User: What surface does this nanobody cover on its target, aspartate 1-decarboxylase from Bacteria candidate phyla?

Target: MQKIILNSKIHRMLVTNKNINYEGSIEIDKEILDLSNIHEGEMVQVVNLNTGERFETYTIAGKPGSRVCALNGGAARKGEIGDLLLIMSYCIIDLDKIETHKPTILIMGEGNEVKAKK

Starting nanobody: QVQLVESGGGLVQAGGSLRLSCAASGSIKNIYAKGWYRQAPGKERELVAAILSGDETYYADSVKGRFTISRDNAKNTVYLQMNSLKPEDTAVYYCNFKALRRVGGPPRPVDYWGKGTPVTVSS

Folding the sequences together gives this model.
Amino acid sequence: MQKIILNSKIHRMLVTNKNINYEGSIEIDKEILDLSNIHEGEMVQVVNLNTGERFETYTIAGKPGSRVCALNGGAARKGEIGDLLLIMSYCIIDLDKIETHKPTILIMGEGNEVKAKK
Amino acid sequence: QVQLVESGGGLVQAGGSLRLSCAASGSIKNIYAKGWYRQAPGKERELVAAILSGDETYYADSVKGRFTISRDNAKNTVYLQMNSLKPEDTAVYYCNFKALRRVGGPPRPVDYWGKGTPVTVSS
Repeated sequence: MQKIILNSKIHRMLVTNKNINYEGSIEIDKEILDLSNIHEGEMVQVVNLNTGERFETYTIAGKPGSRVCALNGGAARKGEIGDLLLIMSYCIIDLDKIETHKPTILIMGEGNEVKAKK
Repeated sequence: QVQLVESGGGLVQAGGSLRLSCAASGSIKNIYAKGWYRQAPGKERELVAAILSGDETYYADSVKGRFTISRDNAKNTVYLQMNSLKPEDTAVYYCNFKALRRVGGPPRPVDYWGKGTPVTVSS
């Protein structure tokens, strides 16, 4: 038996850019993706903490160290620059591995600096 | 019951300048973003400029090089210097503060909005 379980969560990611003319995606600083154990192209669930909007999209890697979080294409209709996001990835694991599974959790600070990793 | 109050709008000739100010009527803690939006008749409200918690600024393409956002954190005030104004800049301008507020649980983002200040740029 397999379960869908939280893999990673980025808490309070600040939207820094919007690009309505790009393909729908969420663009995230490569260093933040690496720290969060989220890979480019991975499907994520996004919750806009300011509006309550929820949507799914895939990630693309932004310039390392830029601290970018961009809502591209259709995702740009789901938020605004200055909104805070909850970004979650999920994985499929065997039931017998659930007790040893630990999700990666990043808590973002000012200007999308990583405040804590849990 | 904290309110945002805009000032500095009005009628101006094309090519002119205006400086908008926005201040809160009371204390707002944990502000992480301040911005200016505008809405022209028959159009959706659009973000014009923002200043984020890391002092990073954003400008809409239509205003880059002409508008400058600034803030005074001690007074919880945000400004918009608007230069080289065009008739296309005619709109109601709204200020917005985004803050984290804790009410019996985890902190949640809350938006504060002003009532808007009209700006008319005549040709």

Reply: It covers strands and loops where the target's hydrophobic Leu14, Ile81 and Leu84 lie among charged Arg12, Glu80, Asp83 and Glu110. All structures and binding outcomes here come from modelling, not measurement. Numbering runs sequentially along each chain, without an antibody scheme. Each trial is compared with the reference, the best design so far.

User: The first trial changes the binder's Glu56 to Arg in CDR2, plus Leu100 to Ile and Pro107 to Glu in CDR3. What happens?

Reply: Predicted binding is improved, and this becomes the reference. Glu56 only grazed the target's Thr16, whereas Arg56 packs against it and hydrogen-bonds to the Ser66 backbone. Glu107 replaces a backbone hydrogen bond to the target's Arg12 with a salt bridge. Ile100 keeps the Leu84 contact and adds Arg12, while the binder's Asp111 loses its hydrogen bond to Asn50. This trial alone cannot apportion the credit.

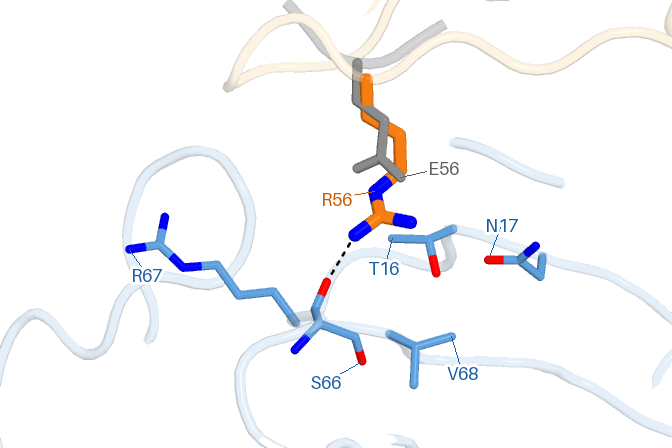
Glu56 to Arg near Thr16 and Ser66, with the old side chain gray, the new one orange and target residues blue. Dashes in these pictures mark polar contacts in a single prediction; the discussion ignores those that don't recur across predictions.

User: What about Gly54 to Asn in CDR2?

Reply: It is predicted to weaken binding. Asn54 packs against the target's Gly111, which glycine only brushed, but the neighboring binder residue Ser53 loses its hydrogen bond to that backbone. The added side chain may displace the loop.

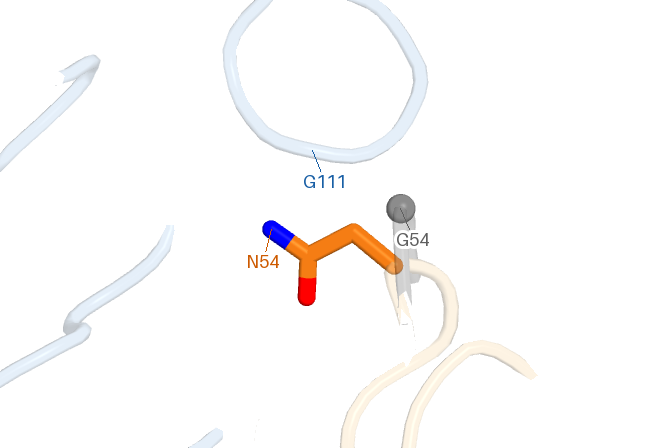
Gly54 to Asn beside the target's Gly111.

User: And Ser53 to Gln?

Reply: Predicted affinity decreases sharply. Serine rested against the target's Glu110 and bonded to Gly111; glutamine instead meets the target's Asp34 in a changed pose, and framework Leu47 leaves the target's Glu80. The longer side chain probably cannot fit serine's place.

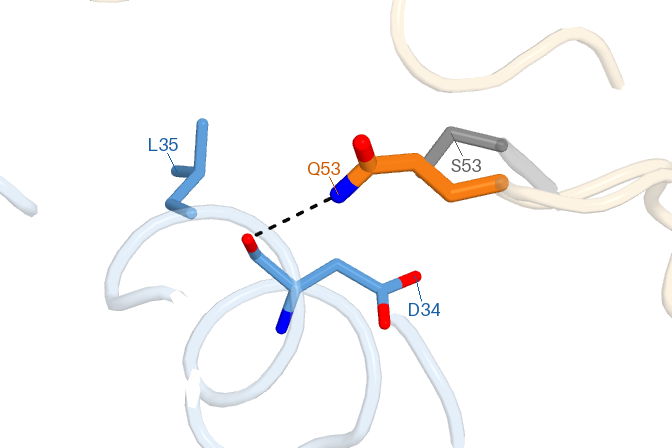
Ser53 to Gln near the target's Asp34 and Leu35, with the old binder laid onto the new pose.

User: How does Tyr32 to Phe in CDR1 fare?

Reply: Predicted affinity increases, so Phe32 is carried forward. The ring still lies against the target's Leu14 and Leu84, though the hydrogen bond to Asn50 goes. Perhaps that bond did not repay the cost of taking a hydroxyl out of water beside two leucines.

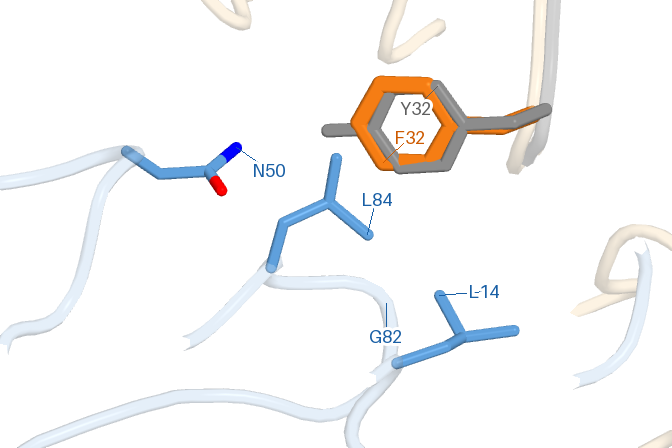
Tyr32 to Phe among the target's Leu14, Asn50 and Leu84.

User: What about Ala50 to Asp, Leu52 to Ile and Arg56 to Lys, all in CDR2?

Reply: Predicted binding is greatly reduced, with no reliable pose. In the reference, Ala50 skims the target's Ile81, Leu52 nestles against Leu14, Thr16 and Ile81, and Arg56 reaches Ser66. A charge beside this hydrophobic patch or altered branching within it could be costly, but neither is isolated.

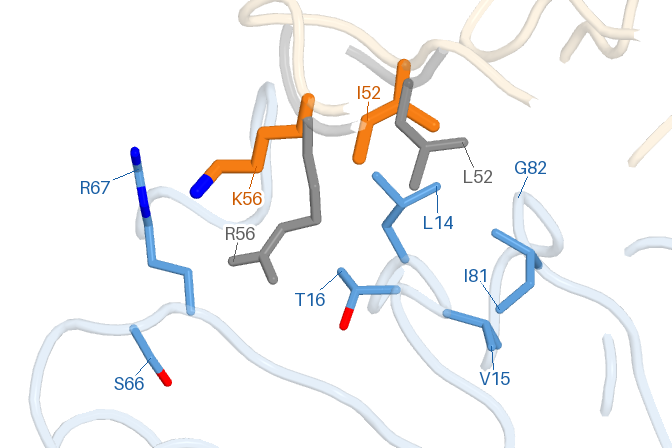
Leu52 to Ile and Arg56 to Lys, laid onto the reference pose near the target's Leu14, Thr16, Ser66 and Ile81.

User: What does Lys29 to Phe in CDR1 do?

Reply: It is predicted to weaken binding. Neither residue touches the target consistently, so the contacts offer no explanation.

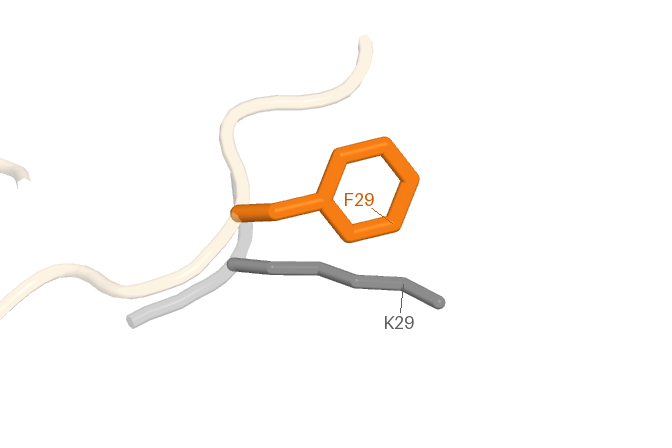
Lys29 to Phe, with no target residue close enough to draw.

User: Suppose we combine Phe32 to His, Leu52 to Met and, in CDR3, Lys98 to Phe?

Reply: Predicted affinity decreases steeply, and the binder has no dependable placement. The reference's Lys98 packs on the target's Gly82 and forms a salt bridge with Asp83, which phenylalanine cannot do. A more polar ring and a more flexible chain also replace two residues contacting Leu14. Any of these could contribute.

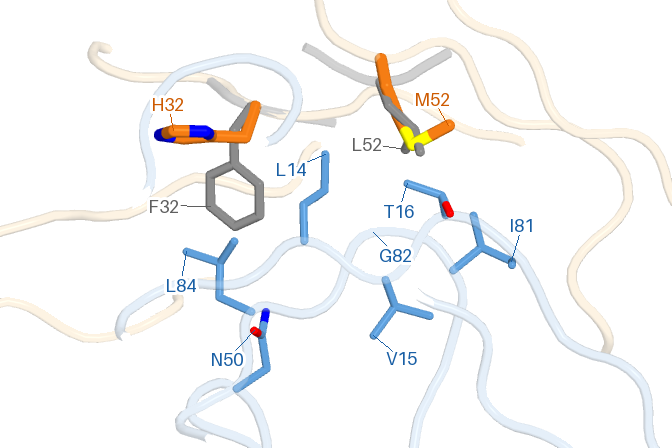
Phe32 to His and Leu52 to Met, laid onto the reference pose near the target's Leu14, Ile81 and Leu84.

User: What if Arg56 goes back to Glu?

Reply: Predicted binding is reduced. Glutamate only grazes the target's Thr16 and Asn17 and loses the Ser66 bond, presumably because it is shorter and cannot donate to a backbone carbonyl. This reversal suggests that Arg56 contributed to the first trial's gain.

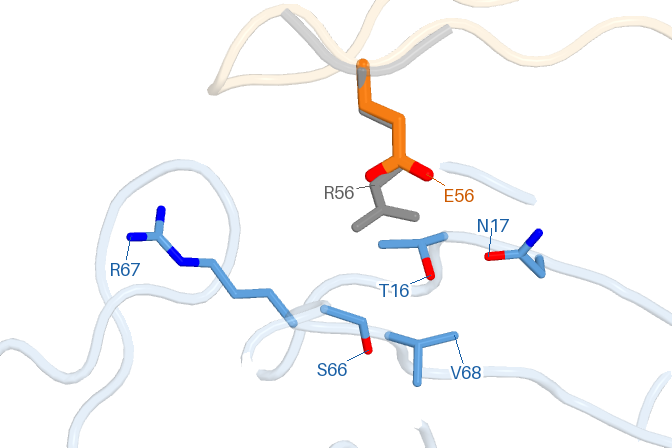
Arg56 to Glu near the target's Thr16, Asn17 and Ser66.

User: How about Ser53 to Tyr and Tyr58 to Val in CDR2, with Lys98 to Arg?

Reply: Together they are predicted to weaken binding severely, leaving the pose uncertain. Arginine preserves the charge that faced the target's Asp83, but valine removes the ring that covered Ile81, and tyrosine adds bulk where serine met Gly111. Crowding at 53 would fit the glutamine result, although the cause is unresolved.

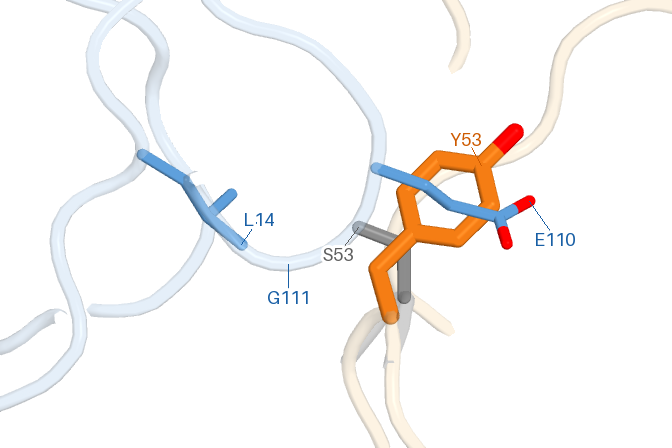
Ser53 to Tyr, laid onto the reference pose near the target's Leu14, Glu110 and Gly111.

User: And Lys34 to Met in CDR1?

Reply: This mutation is predicted to strengthen binding and joins the reference. Neither side chain makes a lasting target contact, yet the binder's Ser53 gains a hydrogen bond from its own backbone to that of the target's Gly111. The effect may be indirect, through how the binder's loops settle.

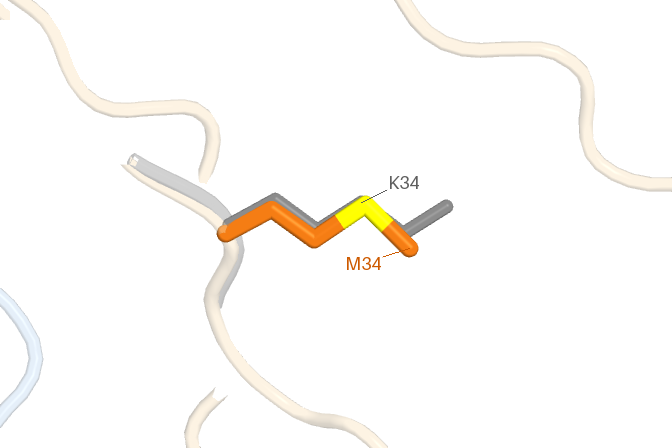
Lys34 to Met, with no target residue within drawing range.

User: What follows from Leu52 to Phe, Gly54 to Ser and Tyr58 to Trp?

Reply: Predicted affinity decreases greatly, and no convincing pose emerges. Leu52 and Tyr58 both sat against the target's Ile81, with Gly54 just touching Glu110 and Gly111. Enlarging all three may overcrowd CDR2.

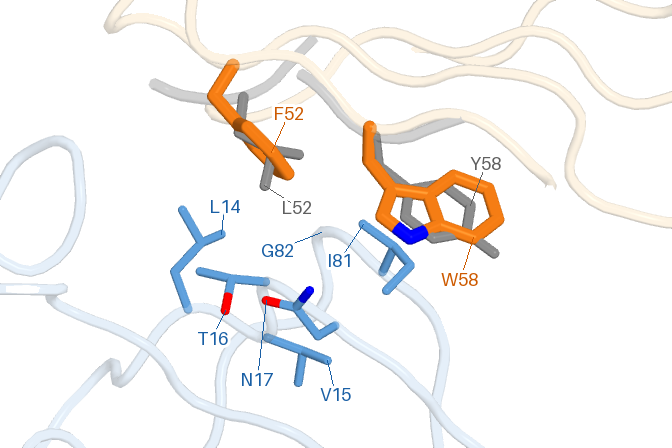
Leu52 to Phe and Tyr58 to Trp, laid onto the reference pose near the target's Leu14, Thr16 and Ile81.

User: What about Gly54 to Pro, Arg56 to Lys and Glu107 to Ser?

Reply: Predicted binding is reduced. Lys56 keeps the target's Thr16 but loses Ser66, and Ser107 trades the Arg12 salt bridge for hydrogen bonds. Pro54 packs on Glu110, while the binder's Ser53 gives up a bond to Gly111 and gains one to Glu110. The binder's Pro109 also reaches Leu84. The new contacts apparently do not offset the losses.

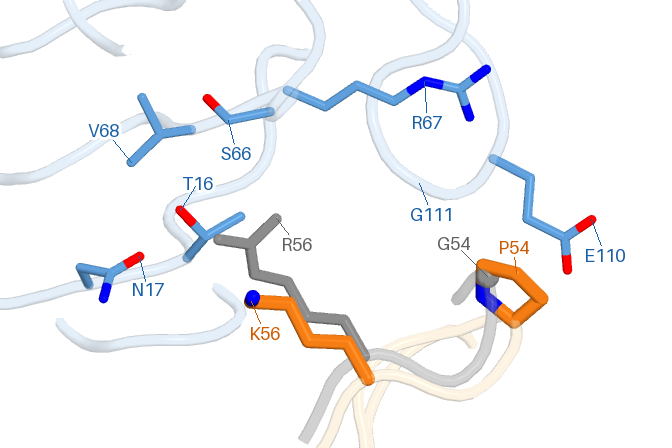
Arg56 to Lys and Gly54 to Pro near the target's Thr16, Ser66, Glu110 and Gly111.

User: And returning Ile100 to Leu?

Reply: Predicted binding is essentially unchanged, so Ile100 stays. Both pack against the target's Leu84, and here leucine also touches Arg12. Either hydrophobic isomer seems to serve.

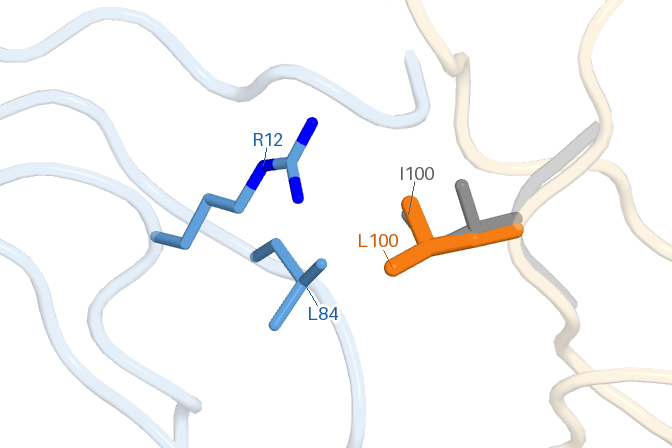
Ile100 to Leu beside the target's Arg12 and Leu84.

User: How does Arg56 to Trp compare?

Reply: Predicted affinity decreases. Tryptophan spreads over the target's Thr16, Ser66 and Arg67, but the Ser66 hydrogen bond disappears, as does the backbone pairing of the binder's Ser53 with Gly111. Broader packing seems a poor substitute for those bonds.

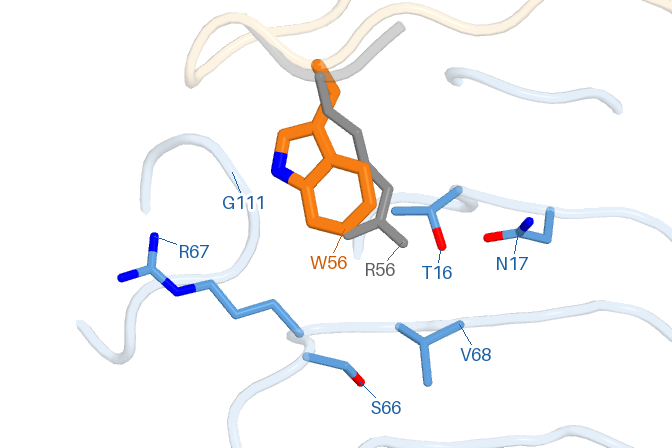
Arg56 to Trp near the target's Thr16, Ser66 and Arg67.

User: What does Gly54 to Ser do alone?

Reply: It is predicted to weaken binding greatly. Ser54 only brushes the target's Glu110. The binder's Ser53 gains a bond to Glu110 but loses its backbone pairing with Gly111, and Leu52 leaves Thr16 and Ile81. Since asparagine also disturbed Ser53, the loop may need a backbone shape that glycine adopts most easily.

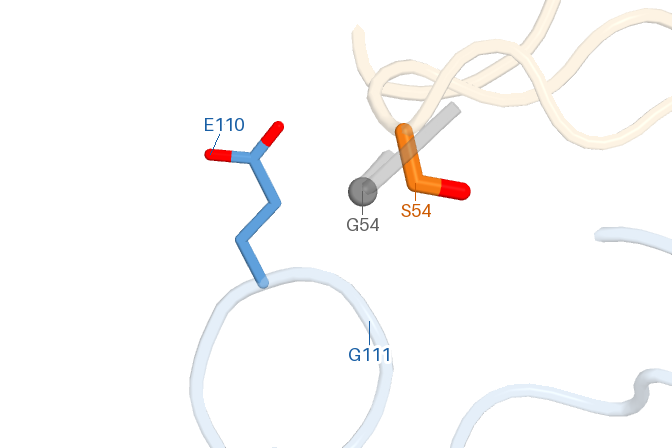
Gly54 to Ser beside the target's Glu110 and Gly111.

User: What about Leu52 to Val, Tyr58 to Val and, in CDR3, Pro109 to Gly?

Reply: Predicted binding is much reduced, without a trustworthy pose. All three shrink packing residues: Leu52 and Tyr58 covered the target's Ile81, and Pro109 lay against Leu49 and Asn50. Lost hydrophobic contact and a looser CDR3 are plausible causes.

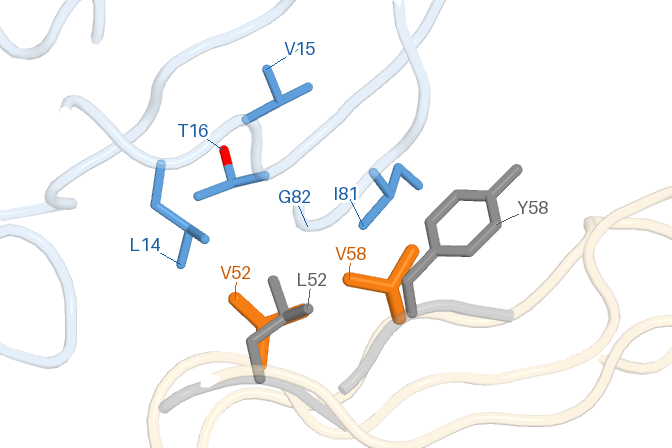
Leu52 to Val and Tyr58 to Val, laid onto the reference pose near the target's Leu14, Thr16 and Ile81.

User: And Asp55 to Gly in CDR2?

Reply: Predicted affinity is about the same, and the reference keeps Asp55. Neither residue engages the target steadily, which may explain the tolerance.

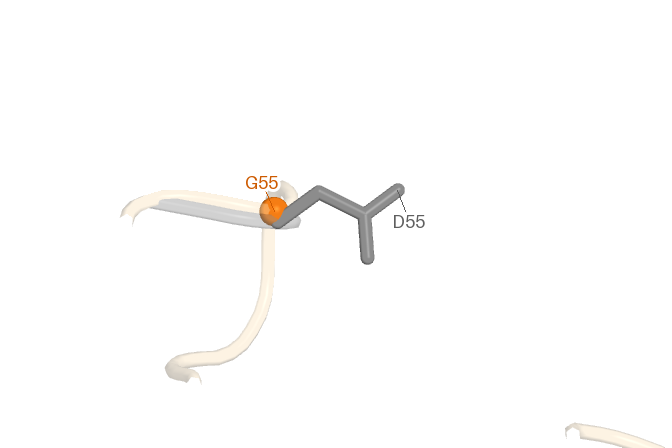
Asp55 to Gly, with no target residue near enough to show.

User: What about Pro106 to Ser in CDR3?

Reply: Predicted binding is effectively unchanged, so Pro106 stays. Neither residue has a persistent target contact, and proline's rigidity appears dispensable here.

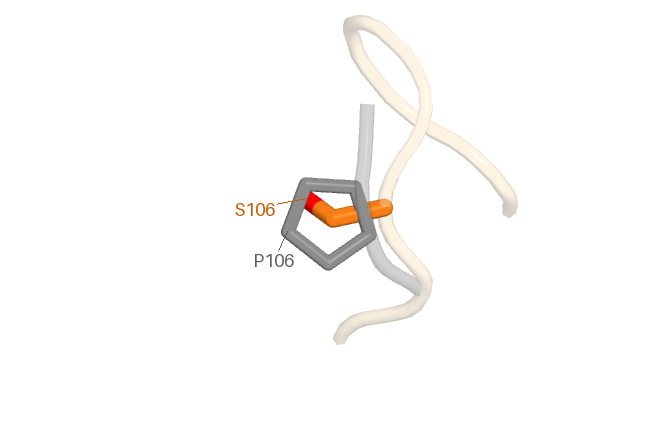
Pro106 to Ser, with no target residue close enough to draw.

User: Which design is best overall?

Reply: The one carrying Tyr32 to Phe, Lys34 to Met, Glu56 to Arg, Leu100 to Ile and Pro107 to Glu. Its predicted binding is greatly improved over the start, with a confidently modelled interface.

Final nanobody: QVQLVESGGGLVQAGGSLRLSCAASGSIKNIFAMGWYRQAPGKERELVAAILSGDRTYYADSVKGRFTISRDNAKNTVYLQMNSLKPEDTAVYYCNFKAIRRVGGPERPVDYWGKGTPVTVSS

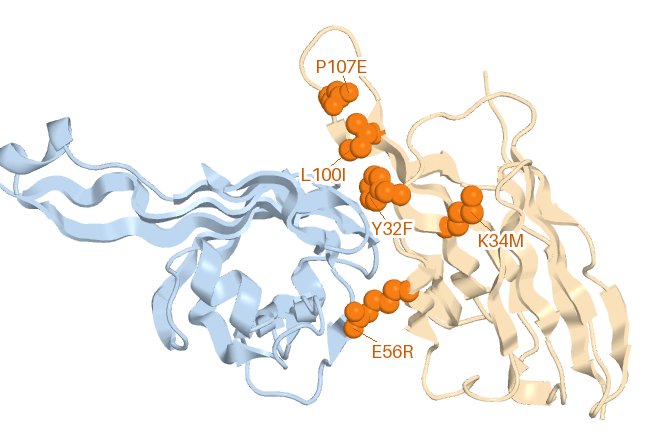
The final complex, with the target pale blue, the binder pale orange and side chains that differ from the start as orange spheres.

User: So what does this target want from a binder?

Reply: The predictions favor hydrophobic cover for the target's Leu14, Ile81 and Leu84: Phe at binder position 32, Ile or Leu at 100, and the original Leu52 and Tyr58. Framework Tyr37 and Leu47 extend the packing to the target's Glu80, and Pro109 extends it to Leu49 and Asn50.

Among polar contacts, they favor the binder's small Ser53, followed by Gly54, against the target's Gly111 backbone, and Arg56 reaching the Ser66 backbone. Lys98 and Glu107 complement the target's Asp83 and Arg12. Met34 is preferred to lysine despite making no steady contact. Support for positions 52, 58, 98, 107 and 109 is less direct, since they change only in combinations.

The predictions argue against bulk at 53, replacing Gly54, Glu or Trp at 56, Phe at 29, and reshaping several packing residues at once. Extra contact appears to be a poor trade when it costs the hydrogen bonds that hold CDR2 to the target's backbone.